# Antibody variants against a Nocardia anti-sigma factor

The target is an anti-sigma factor from Nocardia, possibly a single domain of it. Its site is a face of beta strands and adjoining loops, mixing small hydrophobic side chains with polar and charged ones.

Target sequence: MSERVSESVTETTTVAVTVPATPEQLTMLRALAETVLLIADFGLDEVTDIRLALDEIATVLLQDAVPESTISCAFTYREGVLKAVIQAVGRSETEVGAGSFGWHIVQTLTDSVTATRAPFDAAVDGYPTVVEFVWARGELDEQ

Starting antibody Fv: VH: QITLKESGPTLVKPTQTLTLTCTFSGFSLDTVLMRLSWIRQPPGKALEWLASILYNDMKAYNPSLKSRLTVTKDTSKNQVVLTMTNMDPVDTATYYCARIDDYTIDYWGQGTLVTVSS VL: DIQMTQSPSSLSTSVGDRVTITCRASQDLYFFLAWYQQKPGKAPKLLIYDAKYLESGVASRFSGSGSGTDFTFTISSLQPEDVATYFCQQTLTVLLTFGQGTKLEIK

A model of the two together, with the target as the first chain:
């Protein structure tokens, strides 16, 4: 298990982490996201909303996670646009976030969100799952 | 030095299963955004992405082909293997192994032409 | 599924001319788009990533611009070695998709 922070400083910043897919690791994912967003000069209201979106995505993925699997988050920021790629292995075949109020919050808060679930894979004992979301920073305000 | 080399049969009969191996060197599949992918190109036609695999066996497949595709890896041999079932003459194409960094393809293998005919 | 549409499908022009190729996406890509060059009988080669940044070792006559759904690839002064097919690719999602390509020829 490893955690790594890129020292990209200029127009593009990519930071990624892989941790065990357990609820106690949500705090680390949250802290990393907040740090990246503040360095990228997002407004505090935006940081709060993006963190909420991440929390809801991670909660959905962790509730369905295969035991002893990992969850990975990668944040790429460029020119006012954040892209997040969250990857995990799910136990169930059902659509990510189906019937979840939390998922509805994600769709409302983010500029776009996509979830992709691959067929069952015996090598990981589950369904490889990728969630991508985008957030475009507002120039002067976030209305 | 980064290299990617595709190997496998160049002629396959309809209904048979194609197995292609990509042997890579000069890098490791050990980061969360780096993938190896299979991409094909029928003669004179557009590129079509088939499948990708990440260091931790996370996979993604082209939705239109996912029932026919399996991608696996053997990290100890630096190999990624594509299996495609029920081959048909329309599947005749050059098959490429490629390295993807954050969904951008930064290195391509030379490709291998696979012809499907009876 | 993000659809990518290039125009023109083919282009014939003279050495020294400015070449412009466009790529349109079915949804907002922001700037998550790459351009590739494929010379006859060869594998594609990355030229431009994130819509406008030149890959290392790529000649400065190549450039890219645009964001959202409309993107442009430009060769400022066509050289004989630029005869190739050029492809765009969206880099937003894990389900990769390509434009159909633009075949560039010299008159």
């Amino acid at each position: 298990m490893s955690e790594r922070v890129s020292e990209s400083v200029t127009e593009t910043t990519t930071v990624a982490v892989t941790v065990p897919a357990t609820p106690e690791q949500l705090t680390m994912l949250r802290a990393l996201a907040e740090t990246v967003l503040l360095i990228a000069d997002f407004g505090l209201d935006e940081v709060t909303d993006i963190r909420l979106a991440l929390d809801e995505i991670a909660t959905v993925l962790l509730q369905d996670a295969v035991p002893e699997s990992t969850i990975s988050c990668a944040f790429t920021y460029r020119e006012g646009v954040l892209k997040a790629v969250i990857q995990a292995v799910g136990r169930s075949e059902t659509e990510v976030g189906a019937g979840s109020f939390g998922w509805h919050i994600v769709q409302t808060l983010t500029d776009s969100v996509t979830a992709t679930r691959a067929p069952f894979d015996a090598a990981v004992d589950g369904y490889p799952t990728v969630v991508e979301f985008v957030w475009a920073r507002g120039e002067l305000d976030e209305q | 030095q980064i290299t990617l080399k595709e190997s496998g049969p160049t002629l396959v009969k309809p209904t048979q299963t194609l197995t292609l191996t990509c042997t890579f060197s000069g890098f490791s599949l050990d980061t969360v955004l780096m993938r190896l992918s299979w991409i094909r190109q029928p003669p004179g036609k557009a590129l079509e992405w088939l499948a990708s695999i990440l260091y931790n066996d996370m996979k993604a497949y082209n939705p239109s082909l996912k029932s026919r595709l399996t991608v696996t890896k053997d990290t100890s041999k630096n190999q990624v293997v594509l299996t495609m079932t029920n081959m048909d003459p329309v599947d005749t194409a050059t098959y490429y192994c490629a390295r993807i960094d954050d969904y951008t393809i930064d290195y391509w293998g030379q490709g291998t032409l696979v012809t499907v005919s009876s | 599924d993000i659809q990518m549409t290039q125009s023109p499908s083919s282009l014939s022009t003279s050495v020294g001319d400015r070449v412009t190729i466009t790529c349109r996406a079915s949804q907002d890509l922001y700037f998550f788009l790459a351009w590739y060059q494929q010379k006859p009988g060869k594998a594609p080669k990355l030229l431009i990533y994130d819509a406008k940044y030149l890959e290392s070792g790529v000649a400065s006559r190549f450039s890219g611009s645009g964001s959202g759904t409309d993107f442009t690839f430009t060769i400022s002064s066509l050289q004989p070695e630029d005869v190739a097919t050029y492809f765009c690719q969206q880099t937003l999602t894990v389900l990769l998709t390509f434009g159909q390509g633009t075949k560039l020829e010299i008159k």

All structures here are computed, and every verdict on binding is a prediction from a modeled interface, not a measurement. Antibody residues are marked HC (heavy chain) or LC (light chain) and numbered sequentially along each chain; unmarked numbered residues are the target's. Each mutant is built on and compared with the best design so far, the incumbent.

## The light chain beside Arg78

What happens when LC p.Phe31Tyr is paired with LC p.Tyr49Phe?

The pair is predicted to improve binding, and both swaps are kept. In CDR-L1, LC Tyr31 still rests against Arg78 and Val81, gives up contact with Glu79, and hydrogen-bonds to the Arg78 backbone. Neighboring LC Tyr30 gains contact with Ser112 and Ala136. Framework position LC 49 only grazes Arg78 with either ring. The new hydrogen bond may help, but neither swap is tested alone.

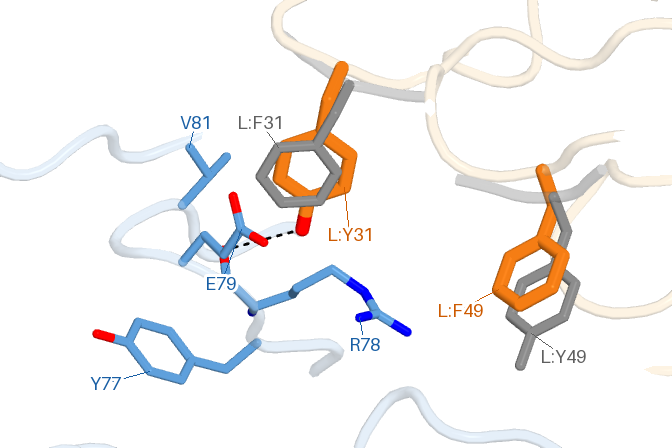
LC p.Phe31Tyr and LC p.Tyr49Phe with Arg78, Glu79 and Val81, showing old side chains in gray, new ones in orange and target residues in blue. Here and below, any dashes link polar atoms that lie close in one sampled model; only those that persist from model to model count as bonds in the text.

## The heavy chain's first and second loops

How does HC p.Val32Lys fare in CDR-H1?

Predicted binding is weaker. The valine lies against Ser72 and makes a backbone hydrogen bond to Gln87, whereas lysine loses both and merely skims Ala16, Val17 and Thr18. A compact side chain seems to fit these strands better than a long, charged one.

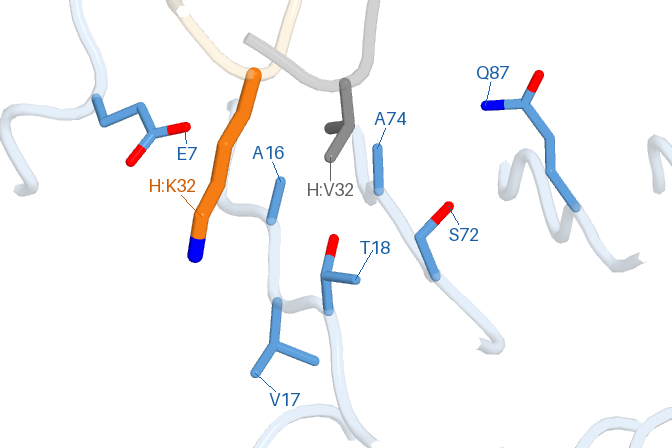
HC p.Val32Lys with Ala16, Thr18, Ser72 and Gln87.

What does HC p.Asp57Tyr do in CDR-H2?

It is predicted to impair binding. Neither residue makes much contact with nearby Asp121 or Val124, so the local contacts do not explain the result. Elsewhere, HC Leu33 trades Val85 for Thr14, and HC Arg35 loses its hydrogen bond to Gln87.

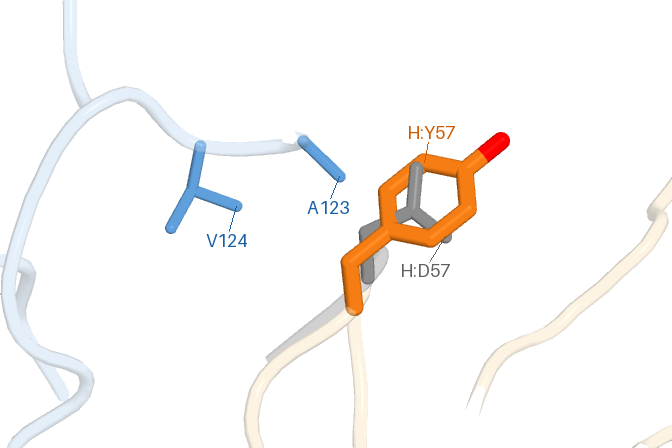
HC p.Asp57Tyr near Ala123 and Val124.

What is the effect of HC p.Leu33Glu?

This mutant is predicted to bind worse. Leucine covers Ala74 and Val85, while glutamate leaves them and hardly reaches Thr14. A carboxylate is costly to bury, which probably makes it a poor partner for this nonpolar patch.

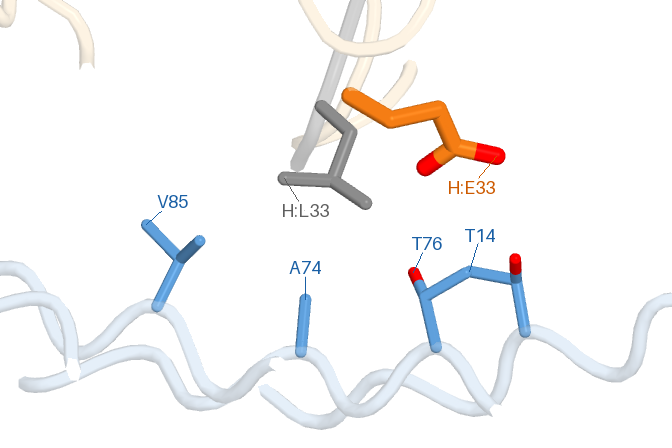
HC p.Leu33Glu with Thr14, Ala74 and Val85.

## The light chain's first and second loops

What follows from LC p.Tyr30Ile?

The swap is predicted to be damaging. Tyrosine spans Ser112, Val134 and Ala136 and hydrogen-bonds to the Asp111 backbone; isoleucine meets only Val81. The antibody also shifts on the target, and HC Val32 and HC Arg35 lose their bonds to Gln87. The shorter, branched side chain apparently cannot replace a broad ring.

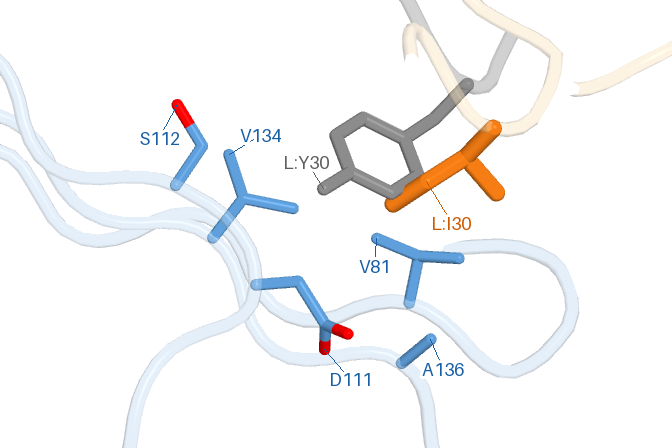
LC p.Tyr30Ile with Val81, Asp111, Val134 and Ala136.

Does LC p.Lys52Tyr alter binding?

Predicted binding is about the same, so the incumbent stays. A salt bridge to Glu79 gives way to a backbone hydrogen bond with Ser6. Either the bridge contributes little or the new bond offsets its loss.

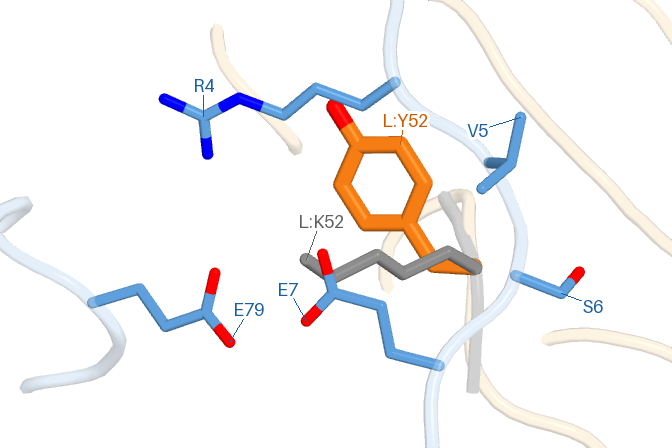
LC p.Lys52Tyr with Ser6 and Glu79.

How does LC p.Tyr30Phe compare?

It is predicted to bind better and becomes the incumbent. Without the hydroxyl, the hydrogen bond to Asp111 disappears, but the ring sits against Asp111, Ser112, Val134 and Ala136. Taken with the isoleucine result, this suggests that the ring is what matters. The hydroxyl's bond may not repay the cost of shedding water.

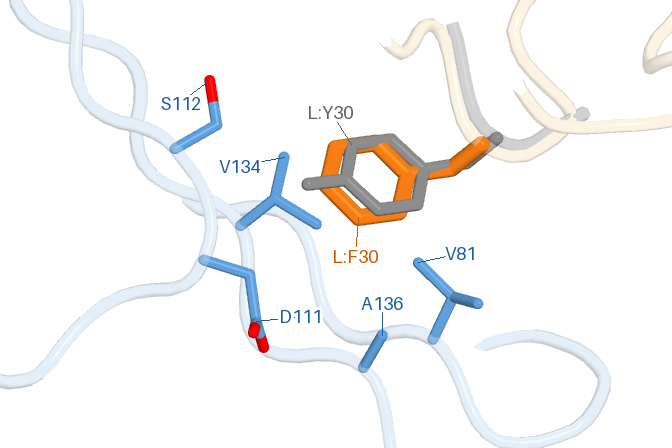
LC p.Tyr30Phe with Asp111, Ser112, Val134 and Ala136.

## The loops over the middle of the sheet

What does LC p.Val94Trp do in CDR-L3?

It is predicted to be tolerated, without gain, and is not kept. Tryptophan retains valine's contacts with Thr116 and Val130 and its backbone hydrogen bond to Glu132, and extends to Ala118 and Pro128. Losses elsewhere, including the salt bridge from HC Asp102 to Lys83, may cancel the extra coverage.

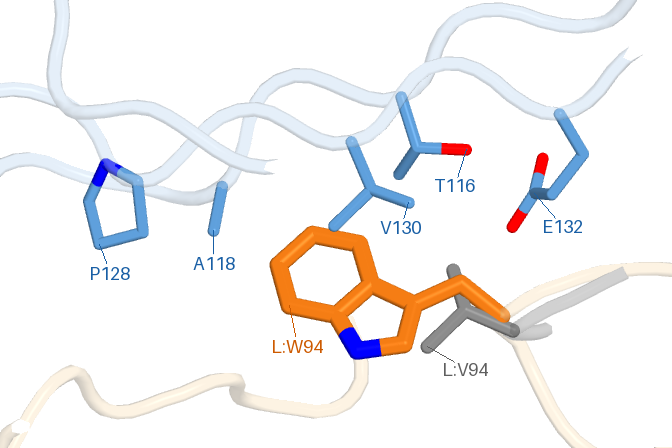
LC p.Val94Trp with Thr116, Ala118, Pro128 and Val130.

What comes of HC p.Leu54Val?

Predicted binding is essentially unchanged, and leucine stays. Both side chains only brush Gln87, so in this pose there seems little to lose by shortening.

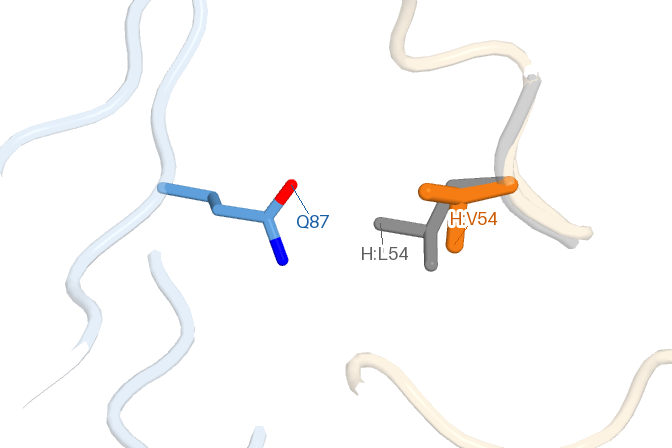
HC p.Leu54Val beside Gln87.

How does HC p.Tyr103Thr affect CDR-H3?

The mutant is predicted to bind about as well as the incumbent and is set aside. Tyrosine leans on Lys83 and Glu132, hydrogen-bonding to the latter, while threonine scarcely reaches Arg78 and Lys83. New contacts, such as a hydrogen bond from HC Asn56 to Ser72, may compensate.

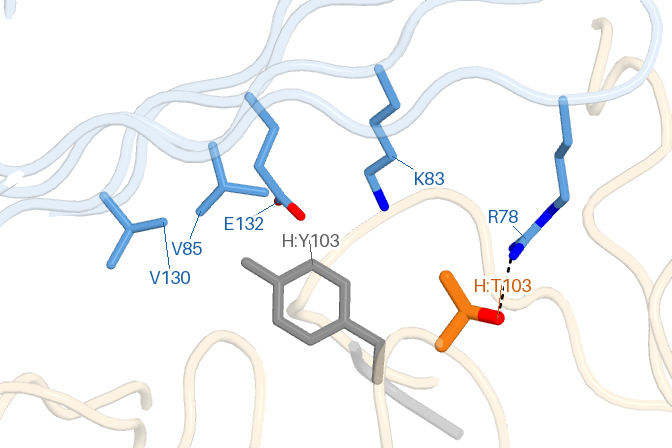
HC p.Tyr103Thr with Arg78, Lys83 and Glu132.

What about LC p.Val94Ala?

It is predicted to weaken binding. Alanine preserves the backbone bond to Glu132 but loses Thr116 and Val130. Since valine and tryptophan both reach them, the position appears to need a minimum of nonpolar bulk.

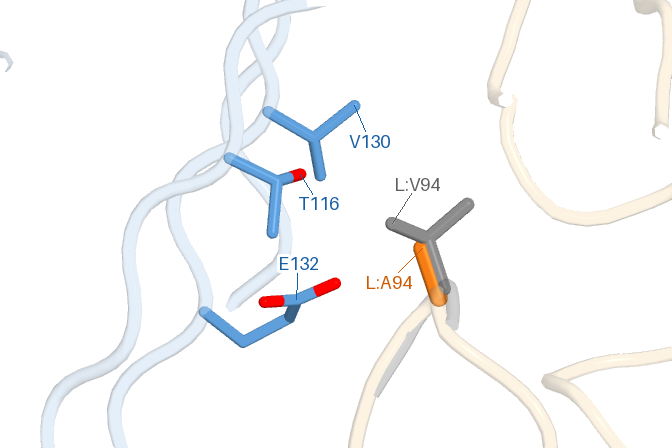
LC p.Val94Ala with Thr116, Val130 and Glu132.

What happens with LC p.Thr91Asp?

The swap is predicted to be advantageous and is carried forward. Its own contacts do not show why: threonine makes a backbone hydrogen bond to Lys83, and aspartate has only marginal contact with that lysine. Longer-range attraction between the opposite charges is one possibility.

The heavy chain's contacts also rearrange. HC Val32 meets Ala16, HC Leu54 meets Val130 and HC Tyr55 meets Gln87, while HC Val32 and HC Arg35 lose their bonds to Gln87 and HC Asp102 loses its bridge to Lys83.

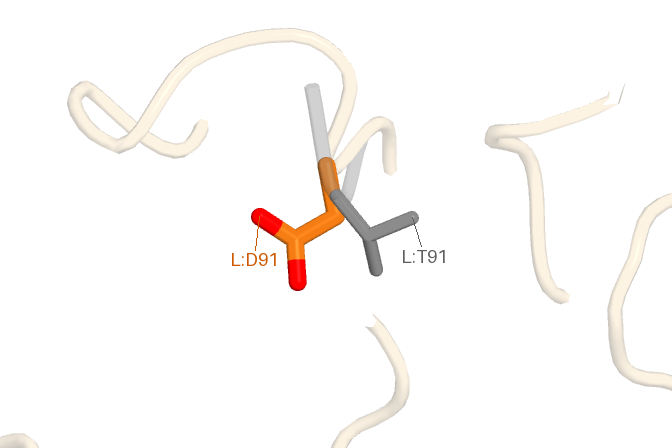
LC p.Thr91Asp, with no target residue near enough to draw.

And the adjacent swap, LC p.Leu92Lys?

Predicted binding holds level, so leucine remains. The backbone hydrogen bond to Lys83 persists, and lysine adds a bond to Ser112. That bond may do little more than replace bonds to water.

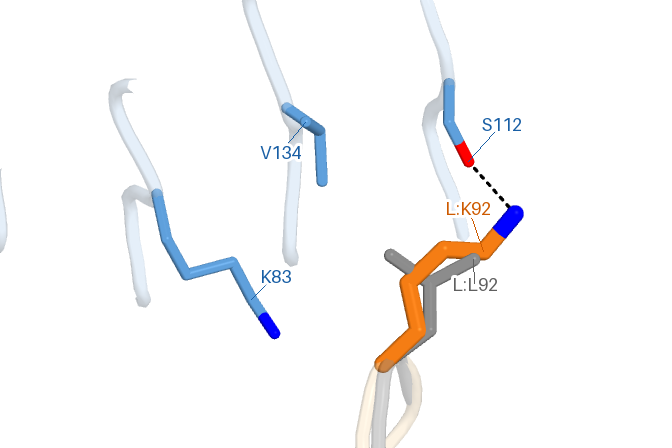
LC p.Leu92Lys with Lys83, Ser112 and Val134.

## Around the target's charged side chains

How do HC p.Asp102Glu and LC p.Tyr31Ile behave together?

They are predicted to be tolerated but bring no advantage, and neither is kept. At HC 102, glutamate preserves the salt bridge that aspartate now makes with Arg78, and exchanges a backbone bond to that arginine for a hydrogen bond to Thr14. LC Ile31 holds Glu79 and Val81 but loses Arg78. Opposing effects could be hidden within the pair.

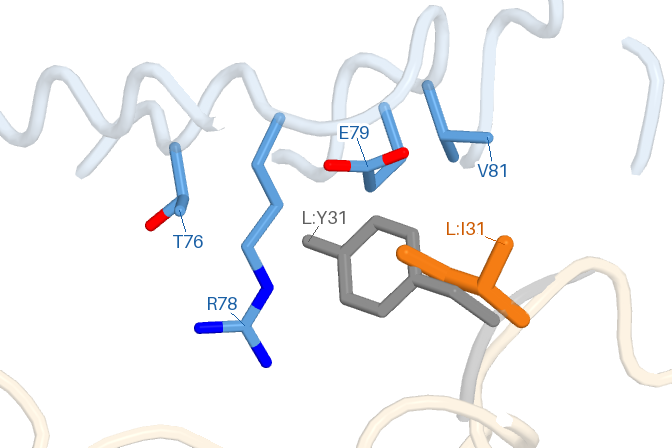
LC p.Tyr31Ile with Arg78, Glu79 and Val81.

What results from combining HC p.Lys59Ile with LC p.Val94Arg?

Predicted binding is far weaker. The complex cannot be modeled reliably, so the new contacts are unknown. In the incumbent, HC Lys59 forms a salt bridge with Asp121, and LC Val94 lies against Glu132 and bonds to it through the backbone. Isoleucine cannot form that bridge, and arginine may fit poorly in valine's place, but either swap or both could be responsible.

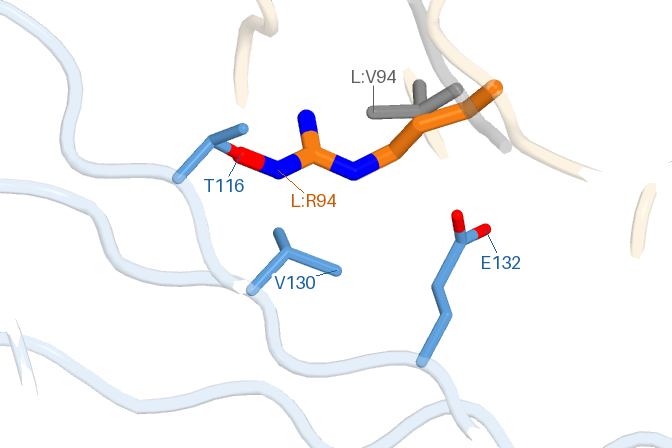
LC p.Val94Arg with Thr116, Val130 and Glu132.

What does HC p.Asp102Gln change?

Predicted binding stays much the same, and the incumbent stands. Glutamine gives up the salt bridge and backbone bond to Arg78 and hydrogen-bonds to Thr14, while LC Asp50 and LC Tyr53 settle against Arg78. A negative charge at HC 102 therefore seems dispensable.

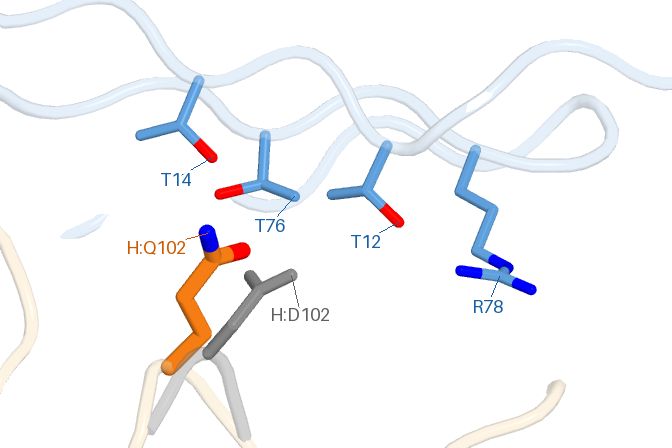
HC p.Asp102Gln with Thr14, Thr76 and Arg78.

## The whole interface

The best design carries LC p.Tyr30Phe, LC p.Phe31Tyr, LC p.Tyr49Phe and LC p.Thr91Asp. It is predicted to bind far better than the start, and its interface is modeled with confidence.

Its sequence: VH: QITLKESGPTLVKPTQTLTLTCTFSGFSLDTVLMRLSWIRQPPGKALEWLASILYNDMKAYNPSLKSRLTVTKDTSKNQVVLTMTNMDPVDTATYYCARIDDYTIDYWGQGTLVTVSS VL: DIQMTQSPSSLSTSVGDRVTITCRASQDLFYFLAWYQQKPGKAPKLLIFDAKYLESGVASRFSGSGSGTDFTFTISSLQPEDVATYFCQQDLTVLLTFGQGTKLEIK

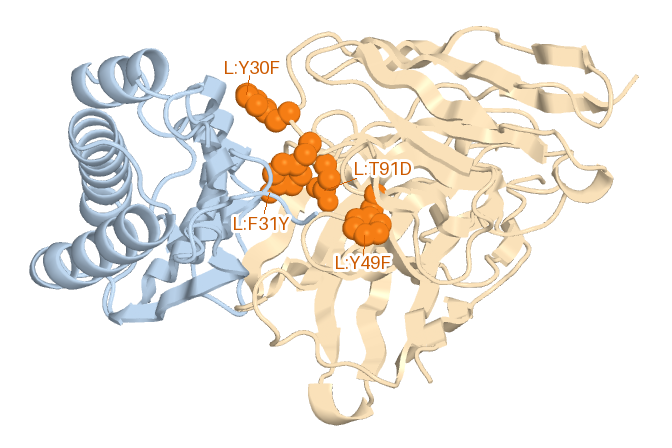
The final complex, with the target in pale blue, the antibody in pale orange and side chains that differ from the start as orange spheres.

What does this target want from a binder?

The predictions favor nonpolar side chains fitted to the strands: an aromatic ring at LC 30, preferably phenylalanine, over Val134 and Ala136; leucine at HC 33 over Ala74 and Val85; a compact valine at HC 32; and at least valine's bulk at LC 94. They also favor aspartate at LC 91 near Lys83 and, as a pair, LC Tyr31 with LC Phe49 near Arg78.

The salt bridges from LC 52 and HC 102 appear replaceable, as does the ring at HC 103. The predictions argue against lysine at HC 32, glutamate at HC 33, tyrosine at HC 57, isoleucine at LC 30 and alanine at LC 94, and most strongly against HC Ile59 combined with LC Arg94.